# A helical minibinder on a carbon-nitrogen hydrolase

The binder covers a patch of a carbon-nitrogen hydrolase from Pseudomonadota where two helical segments and their neighbouring loops come together. This surface mixes aromatic rings and small nonpolar residues with acidic side chains and exposed backbone.

Target sequence: MKIGIAQITGAPAGRGGIADWVRAAMDALPDADMIMLPELALCGYDDPDRIQRMALAQGDATLQALAELAREKQQALVFGYAERGAEGLYNALRLIDRHGRVLANYRKTHLWSGYETALFRPGNRLVNVVLEGLNFGLLICYDLDFPEAARALAANGMDCLLCISATSAGYDVVPRHTVPARAYENGCYVVFANRGDTGGAFPCVGQSRLAGPDGAIVATAPSGGAAFITADISLETLSAWRLNHPYIADRRADLY

The starting minibinder, 64 residues long: SRKYLTPEQRAKREELEKKLYELWKRMREVKDDDGGDEDELMKLLREYPKVMKEVSELHANAPP

Structure prediction before any mutation:
Amino acid sequence: MKIGIAQITGAPAGRGGIADWVRAAMDALPDADMIMLPELALCGYDDPDRIQRMALAQGDATLQALAELAREKQQALVFGYAERGAEGLYNALRLIDRHGRVLANYRKTHLWSGYETALFRPGNRLVNVVLEGLNFGLLICYDLDFPEAARALAANGMDCLLCISATSAGYDVVPRHTVPARAYENGCYVVFANRGDTGGAFPCVGQSRLAGPDGAIVATAPSGGAAFITADISLETLSAWRLNHPYIADRRADLY
Amino acid sequence: SRKYLTPEQRAKREELEKKLYELWKRMREVKDDDGGDEDELMKLLREYPKVMKEVSELHANAPP
Repeated sequence: MKIGIAQITGAPAGRGGIADWVRAAMDALPDADMIMLPELALCGYDDPDRIQRMALAQGDATLQALAELAREKQQALVFGYAERGAEGLYNALRLIDRHGRVLANYRKTHLWSGYETALFRPGNRLVNVVLEGLNFGLLICYDLDFPEAARALAANGMDCLLCISATSAGYDVVPRHTVPARAYENGCYVVFANRGDTGGAFPCVGQSRLAGPDGAIVATAPSGGAAFITADISLETLSAWRLNHPYIADRRADLY
Repeated sequence: SRKYLTPEQRAKREELEKKLYELWKRMREVKDDDGGDEDELMKLLREYPKVMKEVSELHANAPP
């Protein structure tokens, strides 16, 4: 499976422009089986008025248009958005398969700082989802800083962690060390799709990347700026690694 | 990162971090109030990125 990462900057001007903006990212990655757009891709991170205005409820025509776009392009979509729920806003990730079926919706469980805790409600569950024979775990940005979250997903059969993010400039430790550590310690792929914004209130470190189960970085984007990268994941390669590195099976769950 | 700030820039960063803490504290109080004032909450939320922009500009201007 070929994963495409859209390290984007900015946000769509309005709700009516979201589908065309996502299509442009997909057109930049025509050979990818799955396209990843980062945390809050559909509204941006830095403008609370735009986040409120651009928020989407389940069943919204915009979300239906994105499902149709995935079907039309024959590419799975993973994207961050502000979800309007019954009890308030959620910082959410939606996964749509290449047939236009919504397979998962994940709400960020670990909210960063006073800004996010004031703006969003936390999600209450971690999500694994099977797509094309691979078990994907879903996390958003700050969730990755908690090794317990990735480990819980791994204990539930995760083959590949999809992490969408807006990791701030100055936190190079996350793409350089946390990402490969989460891959190695769980014997899985980790895909880190980060924003590339270089200025404003929340400049991001960029450095979107994929780590293999051995912790090696397979592909990486520049620090800052827009970039589009691809990398392959393989259940065959993962299975071969796990034969000699059965970390999850070797866990002493009776001790912790 | 932090060790490259001048003493004046470090003092300014500390001032800005205090502002962020007070904004967080106030936003939490407004949100915890029964019937929470959405207009006041949004006013405070609009200020948070403005203060963060000042923090980001301090780091962009730090000496090498």

All structures and effects on binding described here come from computation, and none has been measured in an experiment.

Helix 1 of the binder meets the target around Gly114, Thr117 and Ala118. Helix 2 runs from the target's Pro48 and Asp49, across Tyr115, to the loop spanning Gly200 to Pro203. Each mutant is made from, and compared with, the best design so far, called the working design.

## Helix 2 and the contact with the target's Thr117

R46P greatly reduces predicted binding. Arg46, in helix 2, lies against the target's Asp49 and forms a salt bridge with it, whereas the mutant cannot be placed reliably on the target. Proline both removes the charge and disrupts helical hydrogen bonding, so either effect could be responsible.

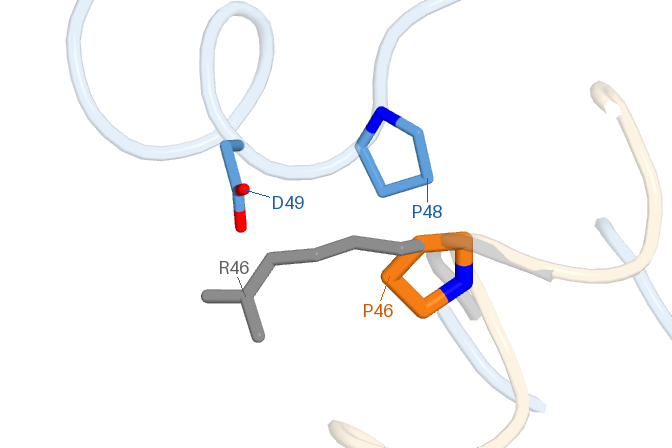
R46P beside the target's Pro48 and Asp49, with the old side chain in gray, the new one in orange and target residues in blue. Dashes in these pictures mark polar contacts in a single prediction; the text follows the consensus of the predictions, so the two can differ.

Y48S+K53F+S56V is far inferior by the score. In the working design, Tyr48 rests on the target's Tyr115 and Phe202, Lys53 on Gly200 and Ala201, and Ser56 touches Pro203 while hydrogen bonding to the Ala201 backbone. No dependable complex emerges for the mutant. Losing an aromatic ring and a hydrogen bond together plausibly loosens this end of helix 2.

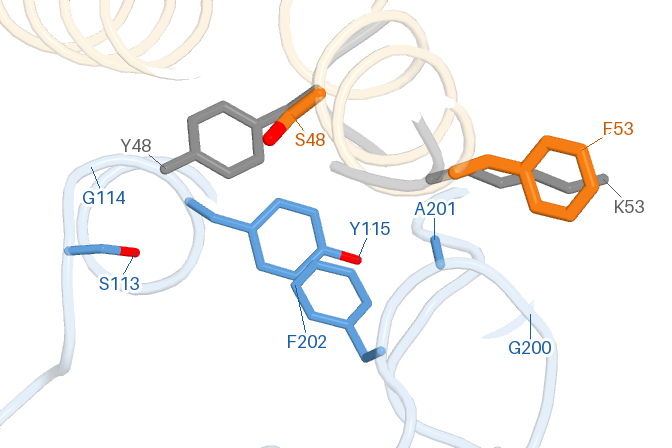
K53F and Y48S near the target's Tyr115, Gly200, Ala201 and Phe202.

With K31R+D34P+P49V, predicted binding is improved. Arg31 in helix 1 keeps the lysine's hydrogen bond to the target's Thr117 backbone and its contact with Ala118, and adds packing against Thr117. Binder residue 34, in the loop, makes no lasting contact in either form. Val49 touches the target's Pro48 and Tyr115, where proline touched Asp46, Tyr115 and Phe202. The binder's Tyr48 also loses contact with Phe202, and its Lys53 with Gly200. Removing a proline from helix 2 may steady it, though no substitution can be credited alone. All three are carried forward.

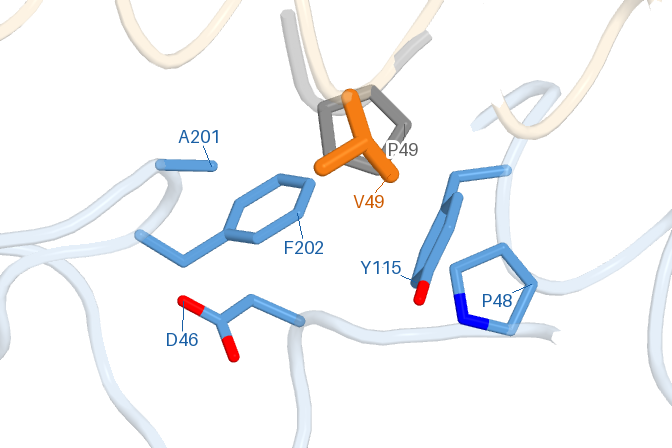
P49V among the target's Asp46, Pro48, Tyr115 and Phe202.

R31S+E38Q+M42K sharply reduces predicted binding, leaving the binder's placement uncertain. Serine is probably too short to replace Arg31 at the target's Thr117 backbone. In helix 2, Glu38 only grazes the target's Gln52, but Met42 sits against Pro48, Asp49 and Gln52, and a charged lysine may fill that place poorly.

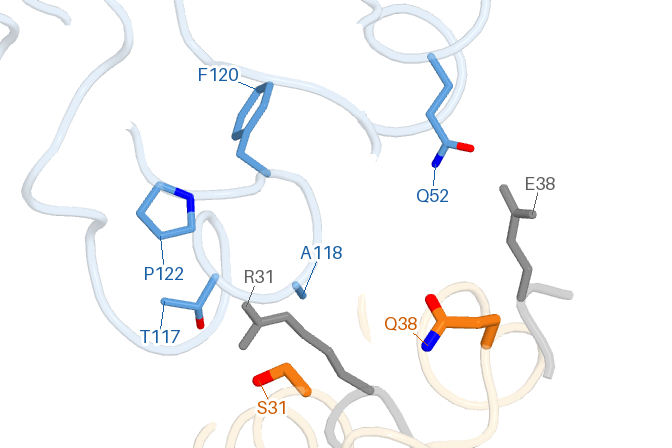
R31S and E38Q with the target's Gln52, Thr117 and Ala118.

R31K+R46K+V49L+K53R also proves far inferior by the score. The original residues meet the target at Thr117 and Ala118, at Asp49, at Pro48 and Tyr115, and at Ala201, respectively. Every charge is preserved, yet the mutant has no convincing bound arrangement. Since the starting design accommodates Lys31, the shorter reach of Lys46 or the bulk of Leu49 or Arg53 seems a likelier cause.

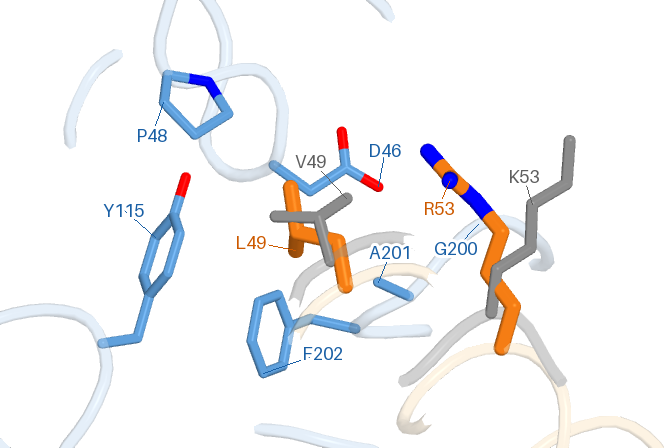
V49L and K53R facing the target's Pro48, Tyr115 and Ala201.

## Around the target's Gly114 and the Ala201 loop

W24E improves predicted binding and joins the working design. Tryptophan and glutamate at this helix 1 position both lie against the target's Gly114, while the binder's Ser56 loses its hydrogen bond to the Ala201 backbone. These contacts do not explain the gain, although they suggest that a large ring is unnecessary opposite the glycine.

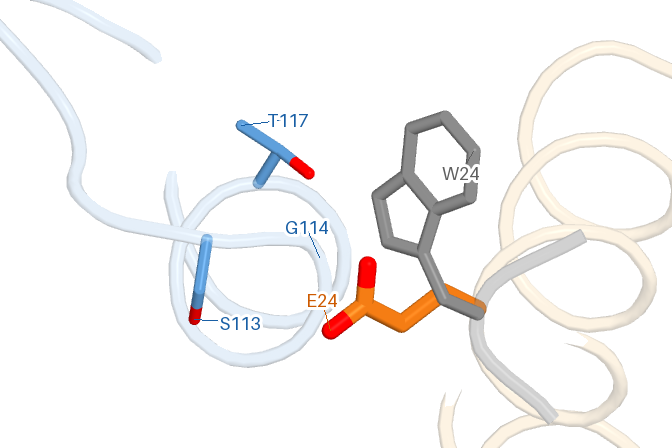
W24E next to the target's Ser113, Gly114 and Thr117.

K25V+D39E+M52N leaves predicted binding essentially unchanged and is not kept. Binder positions 25 and 39 have no stable contact with the target. Met52 in helix 2 leans on the target's Ala201 and Phe202; asparagine keeps the Phe202 contact and hydrogen bonds to the Ala201 backbone. The binder's Ser56 shifts its own hydrogen bond from the backbone of Gly200 to that of Ala201. In this combination, the new bonding brings no net benefit.

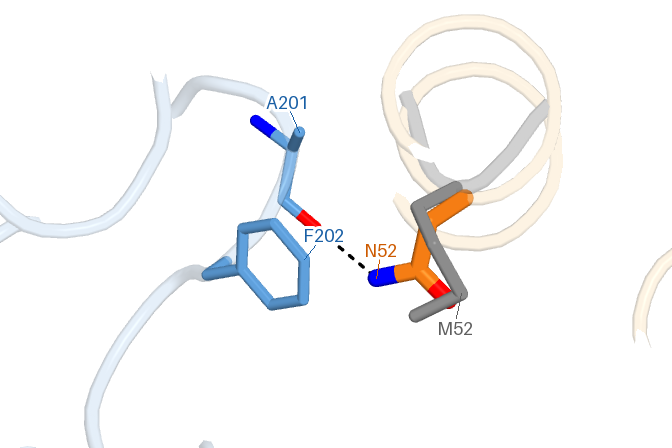
M52N at the target's Ala201 and Phe202.

Y21K+R28K+M52N+H59L is superior by the score, and all four substitutions are retained. Positions 21 and 28 in helix 1 and 59 in helix 2 make no persistent target contact before or after. Asn52 and Ser56 again bond to the target's Ala201 backbone, and this time Lys53 also regains its contact with Gly200. Because the previous mutant also contains Asn52, the accompanying substitutions probably matter, perhaps through helix stability or surface charge.

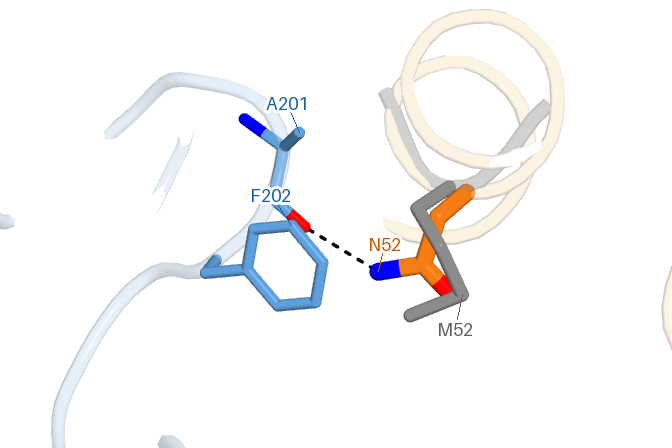
M52N alongside the target's Ala201 and Phe202.

For K19R+M42L+S56A, predicted binding is about the same, so the working design stays. Position 19 in helix 1 is outside the interface. Leu42 keeps methionine's contact with the target's Pro48 but gives up Asp49 and Gln52. Ala56 still touches Pro203 but has no hydroxyl to bond with Ala201. The lost contacts appear dispensable in this setting.

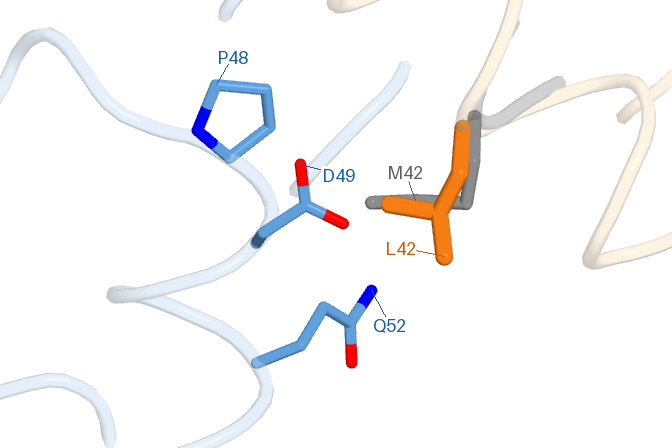
M42L opposite the target's Pro48, Asp49 and Gln52.

E24L+L41P+Y48F+N52E brings a large reduction in predicted binding. Leu24 still meets the target's Gly114, but Pro41 loses leucine's faint touch on Ala118, and Phe48 holds Tyr115 without Phe202. Glu52 lies against Ala201 and Phe202 without the backbone hydrogen bond, which is consistent with a carboxylate lacking asparagine's donor group. Extra packing of the binder's Arg46 on Asp49 does not compensate. Both the lost contacts and a proline within helix 2 may contribute.

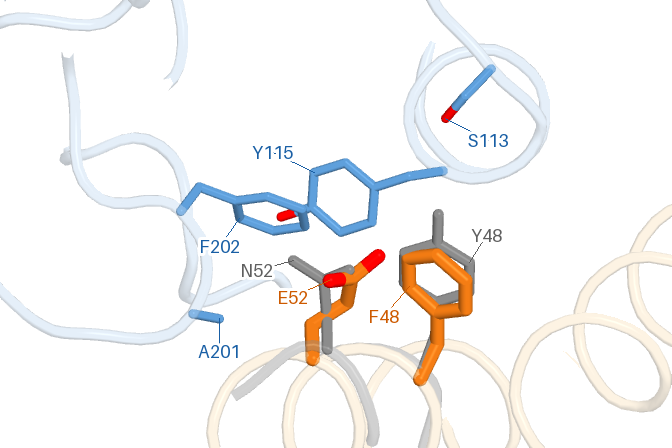
Y48F and N52E near the target's Tyr115, Ala201 and Phe202.

## The flanks near the target's Thr117 and Gln52

E14D+K19R+R31K+K50A is roughly level by the score and is set aside. Of these binder positions, only 31 engages the target. Lysine there hydrogen bonds to the backbones of Thr117, Ala118 and Phe120, and avoids arginine's close approach to the target's positively charged Arg121, but loses packing on Thr117. Elsewhere, the binder's Glu24 gains a bond to the Gly114 backbone and its Lys53 leaves Gly200. Additional hydrogen bonds need not help, perhaps because they replace bonds to water.

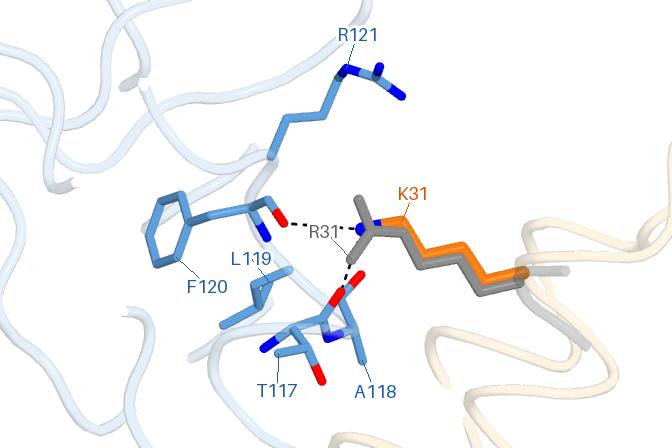
R31K beside the target segment from Thr117 to Arg121.

After E38L, predicted binding is practically unchanged, and Glu38 stays. The glutamate has no steady partner in the working design, and leucine merely brushes the target's Gln52. The position seems too peripheral for a hydrophobic side chain to bury much surface.

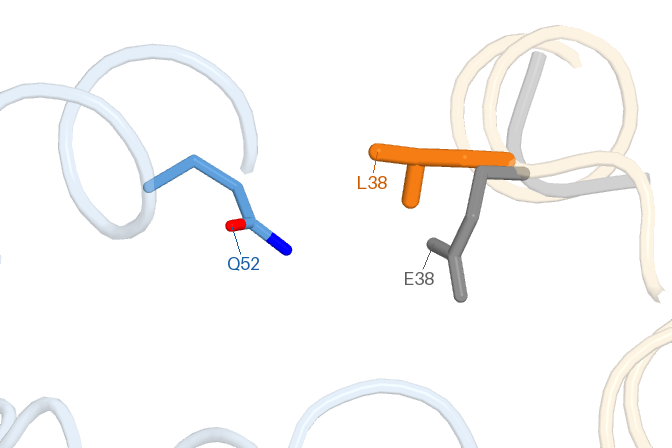
E38L with the target's Gln52.

E24K+M42I+Y48L+N52L is markedly inferior by the score and yields no trustworthy complex. It reverses the charge facing the target's Gly114, puts a β-branched residue opposite Pro48, removes the ring against Tyr115 and Phe202, and eliminates the amide that bonds to Ala201. With so much of the interface altered, the causes cannot be separated.

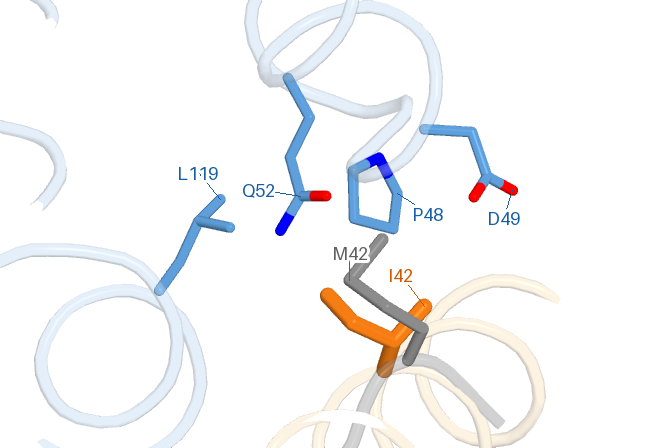
M42I near the target's Pro48, Asp49, Gln52 and Leu119.

## The core at the target's Tyr115 and the binder's outer surface

K19R alone makes no appreciable difference to predicted binding and is not adopted. Neither side chain holds on to the target, and the positive charge on helix 1 is conserved. This agrees with the neutral results of both earlier mutants containing it.

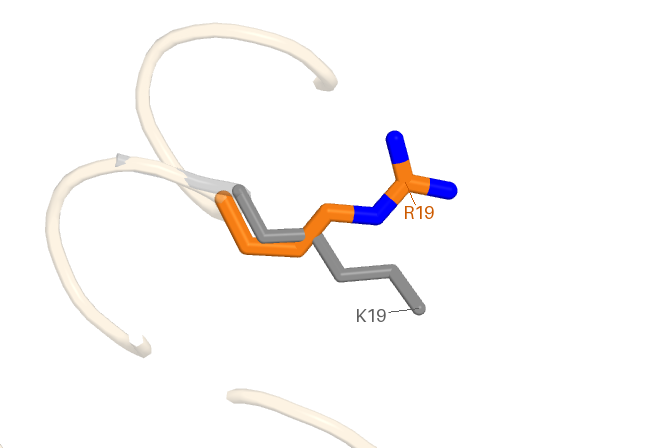
K19R, with no target residue close enough to be drawn.

With E24P+L45E+Y48L, predicted binding is strongly reduced, and the bound position becomes unreliable. The binder's Leu45 normally nestles among the target's Pro48, Tyr115, Ala118 and Leu119, a largely nonpolar site where burying glutamate should be costly. However, Pro24 may also distort helix 1 opposite Gly114, and Leu48 removes the ring facing Tyr115 and Phe202.

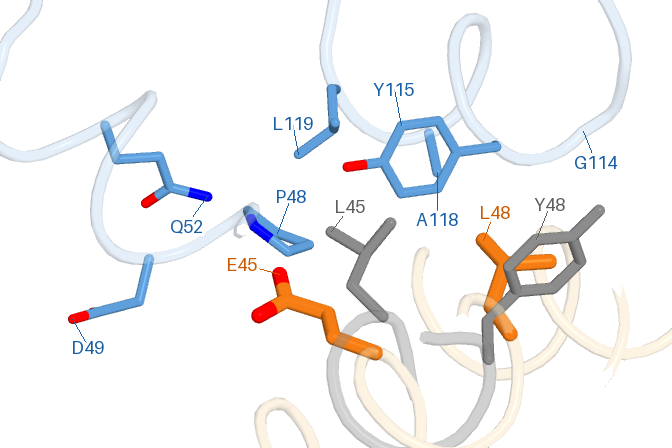
L45E and Y48L among the target's Pro48, Tyr115, Ala118 and Leu119.

D32E comes out about even by the score, so Asp32 remains. Neither acidic side chain at this helix 1 position keeps in touch with the target. The binder's Val49 picks up a contact with the target's Asp46, with no evident benefit.

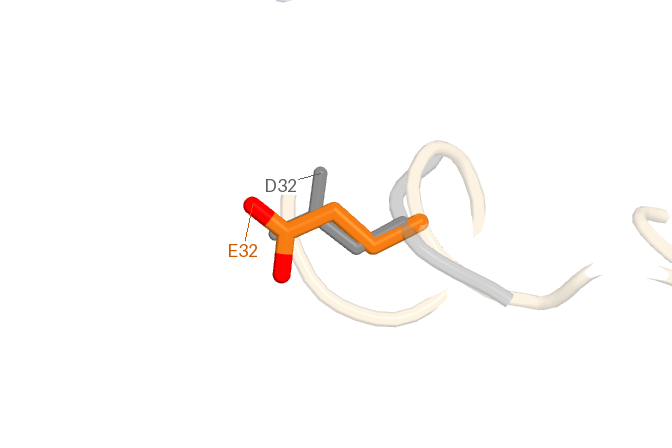
D32E, with no target residue near enough to appear.

Y48R is inferior by the score. Tyrosine spans the target's Tyr115 and Phe202, whereas arginine reaches only Tyr115, and the binder's Lys53 loses Gly200 as well. This single substitution suggests that tyrosine fits the two target rings better than a flexible, charged chain does.

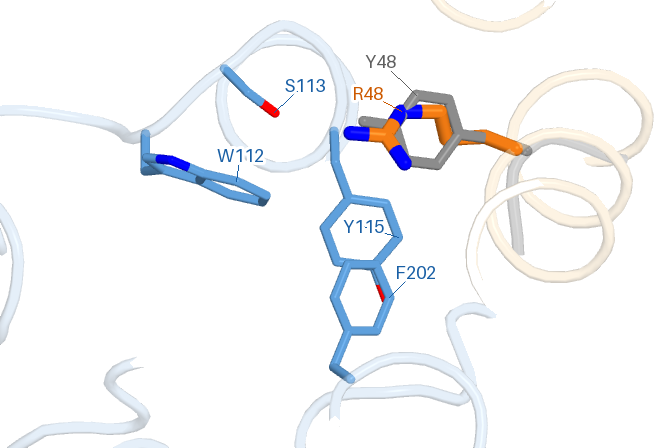
Y48R near the target's Trp112, Ser113, Tyr115 and Phe202.

With D39E, predicted binding is effectively unchanged, and the substitution is not kept. Lengthening this acidic side chain in helix 2 preserves its charge, and neither form has a lasting partner on the target.

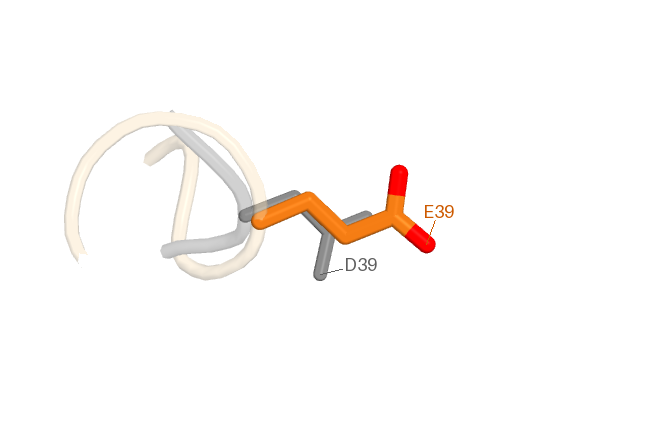
D39E, with no target residue within drawing range.

## The interface as a whole

The best design overall is far superior to the start by the score, and its interface is predicted with confidence. It carries Y21K+W24E+R28K+K31R+D34P+P49V+M52N+H59L.

Final sequence: SRKYLTPEQRAKREELEKKLKELEKRMKEVRDDPGGDEDELMKLLREYVKVNKEVSELLANAPP

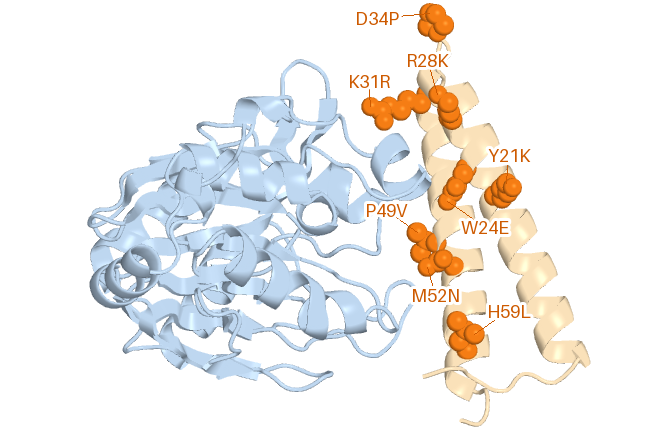
The final complex, with the target in pale blue, the binder in pale orange and side chains that differ from the start as orange spheres.

The predictions favor a nonpolar centre on helix 2: Leu45 among the target's Pro48, Tyr115, Ala118 and Leu119, Tyr48 across Tyr115 and Phe202, and a compact Val49 against Pro48 and Tyr115. Methionine or leucine suits binder position 42.

Around that centre, they favor polar contacts. The binder's Arg46 pairs with the target's Asp49, arginine or lysine at 31 reaches the target's Thr117 backbone, and Asn52 bonds to the target's Ala201 backbone, with the binder's Lys53 and a small residue at 56 along the same loop. At binder position 24, glutamate is preferred to tryptophan.

The predictions argue against new prolines within the helices, charge at positions 42, 45 or 48, and a short side chain at 31. Most of these preferences are inferred from combined substitutions; only Glu24 over tryptophan, Arg46 over proline and Tyr48 over arginine are tested in isolation.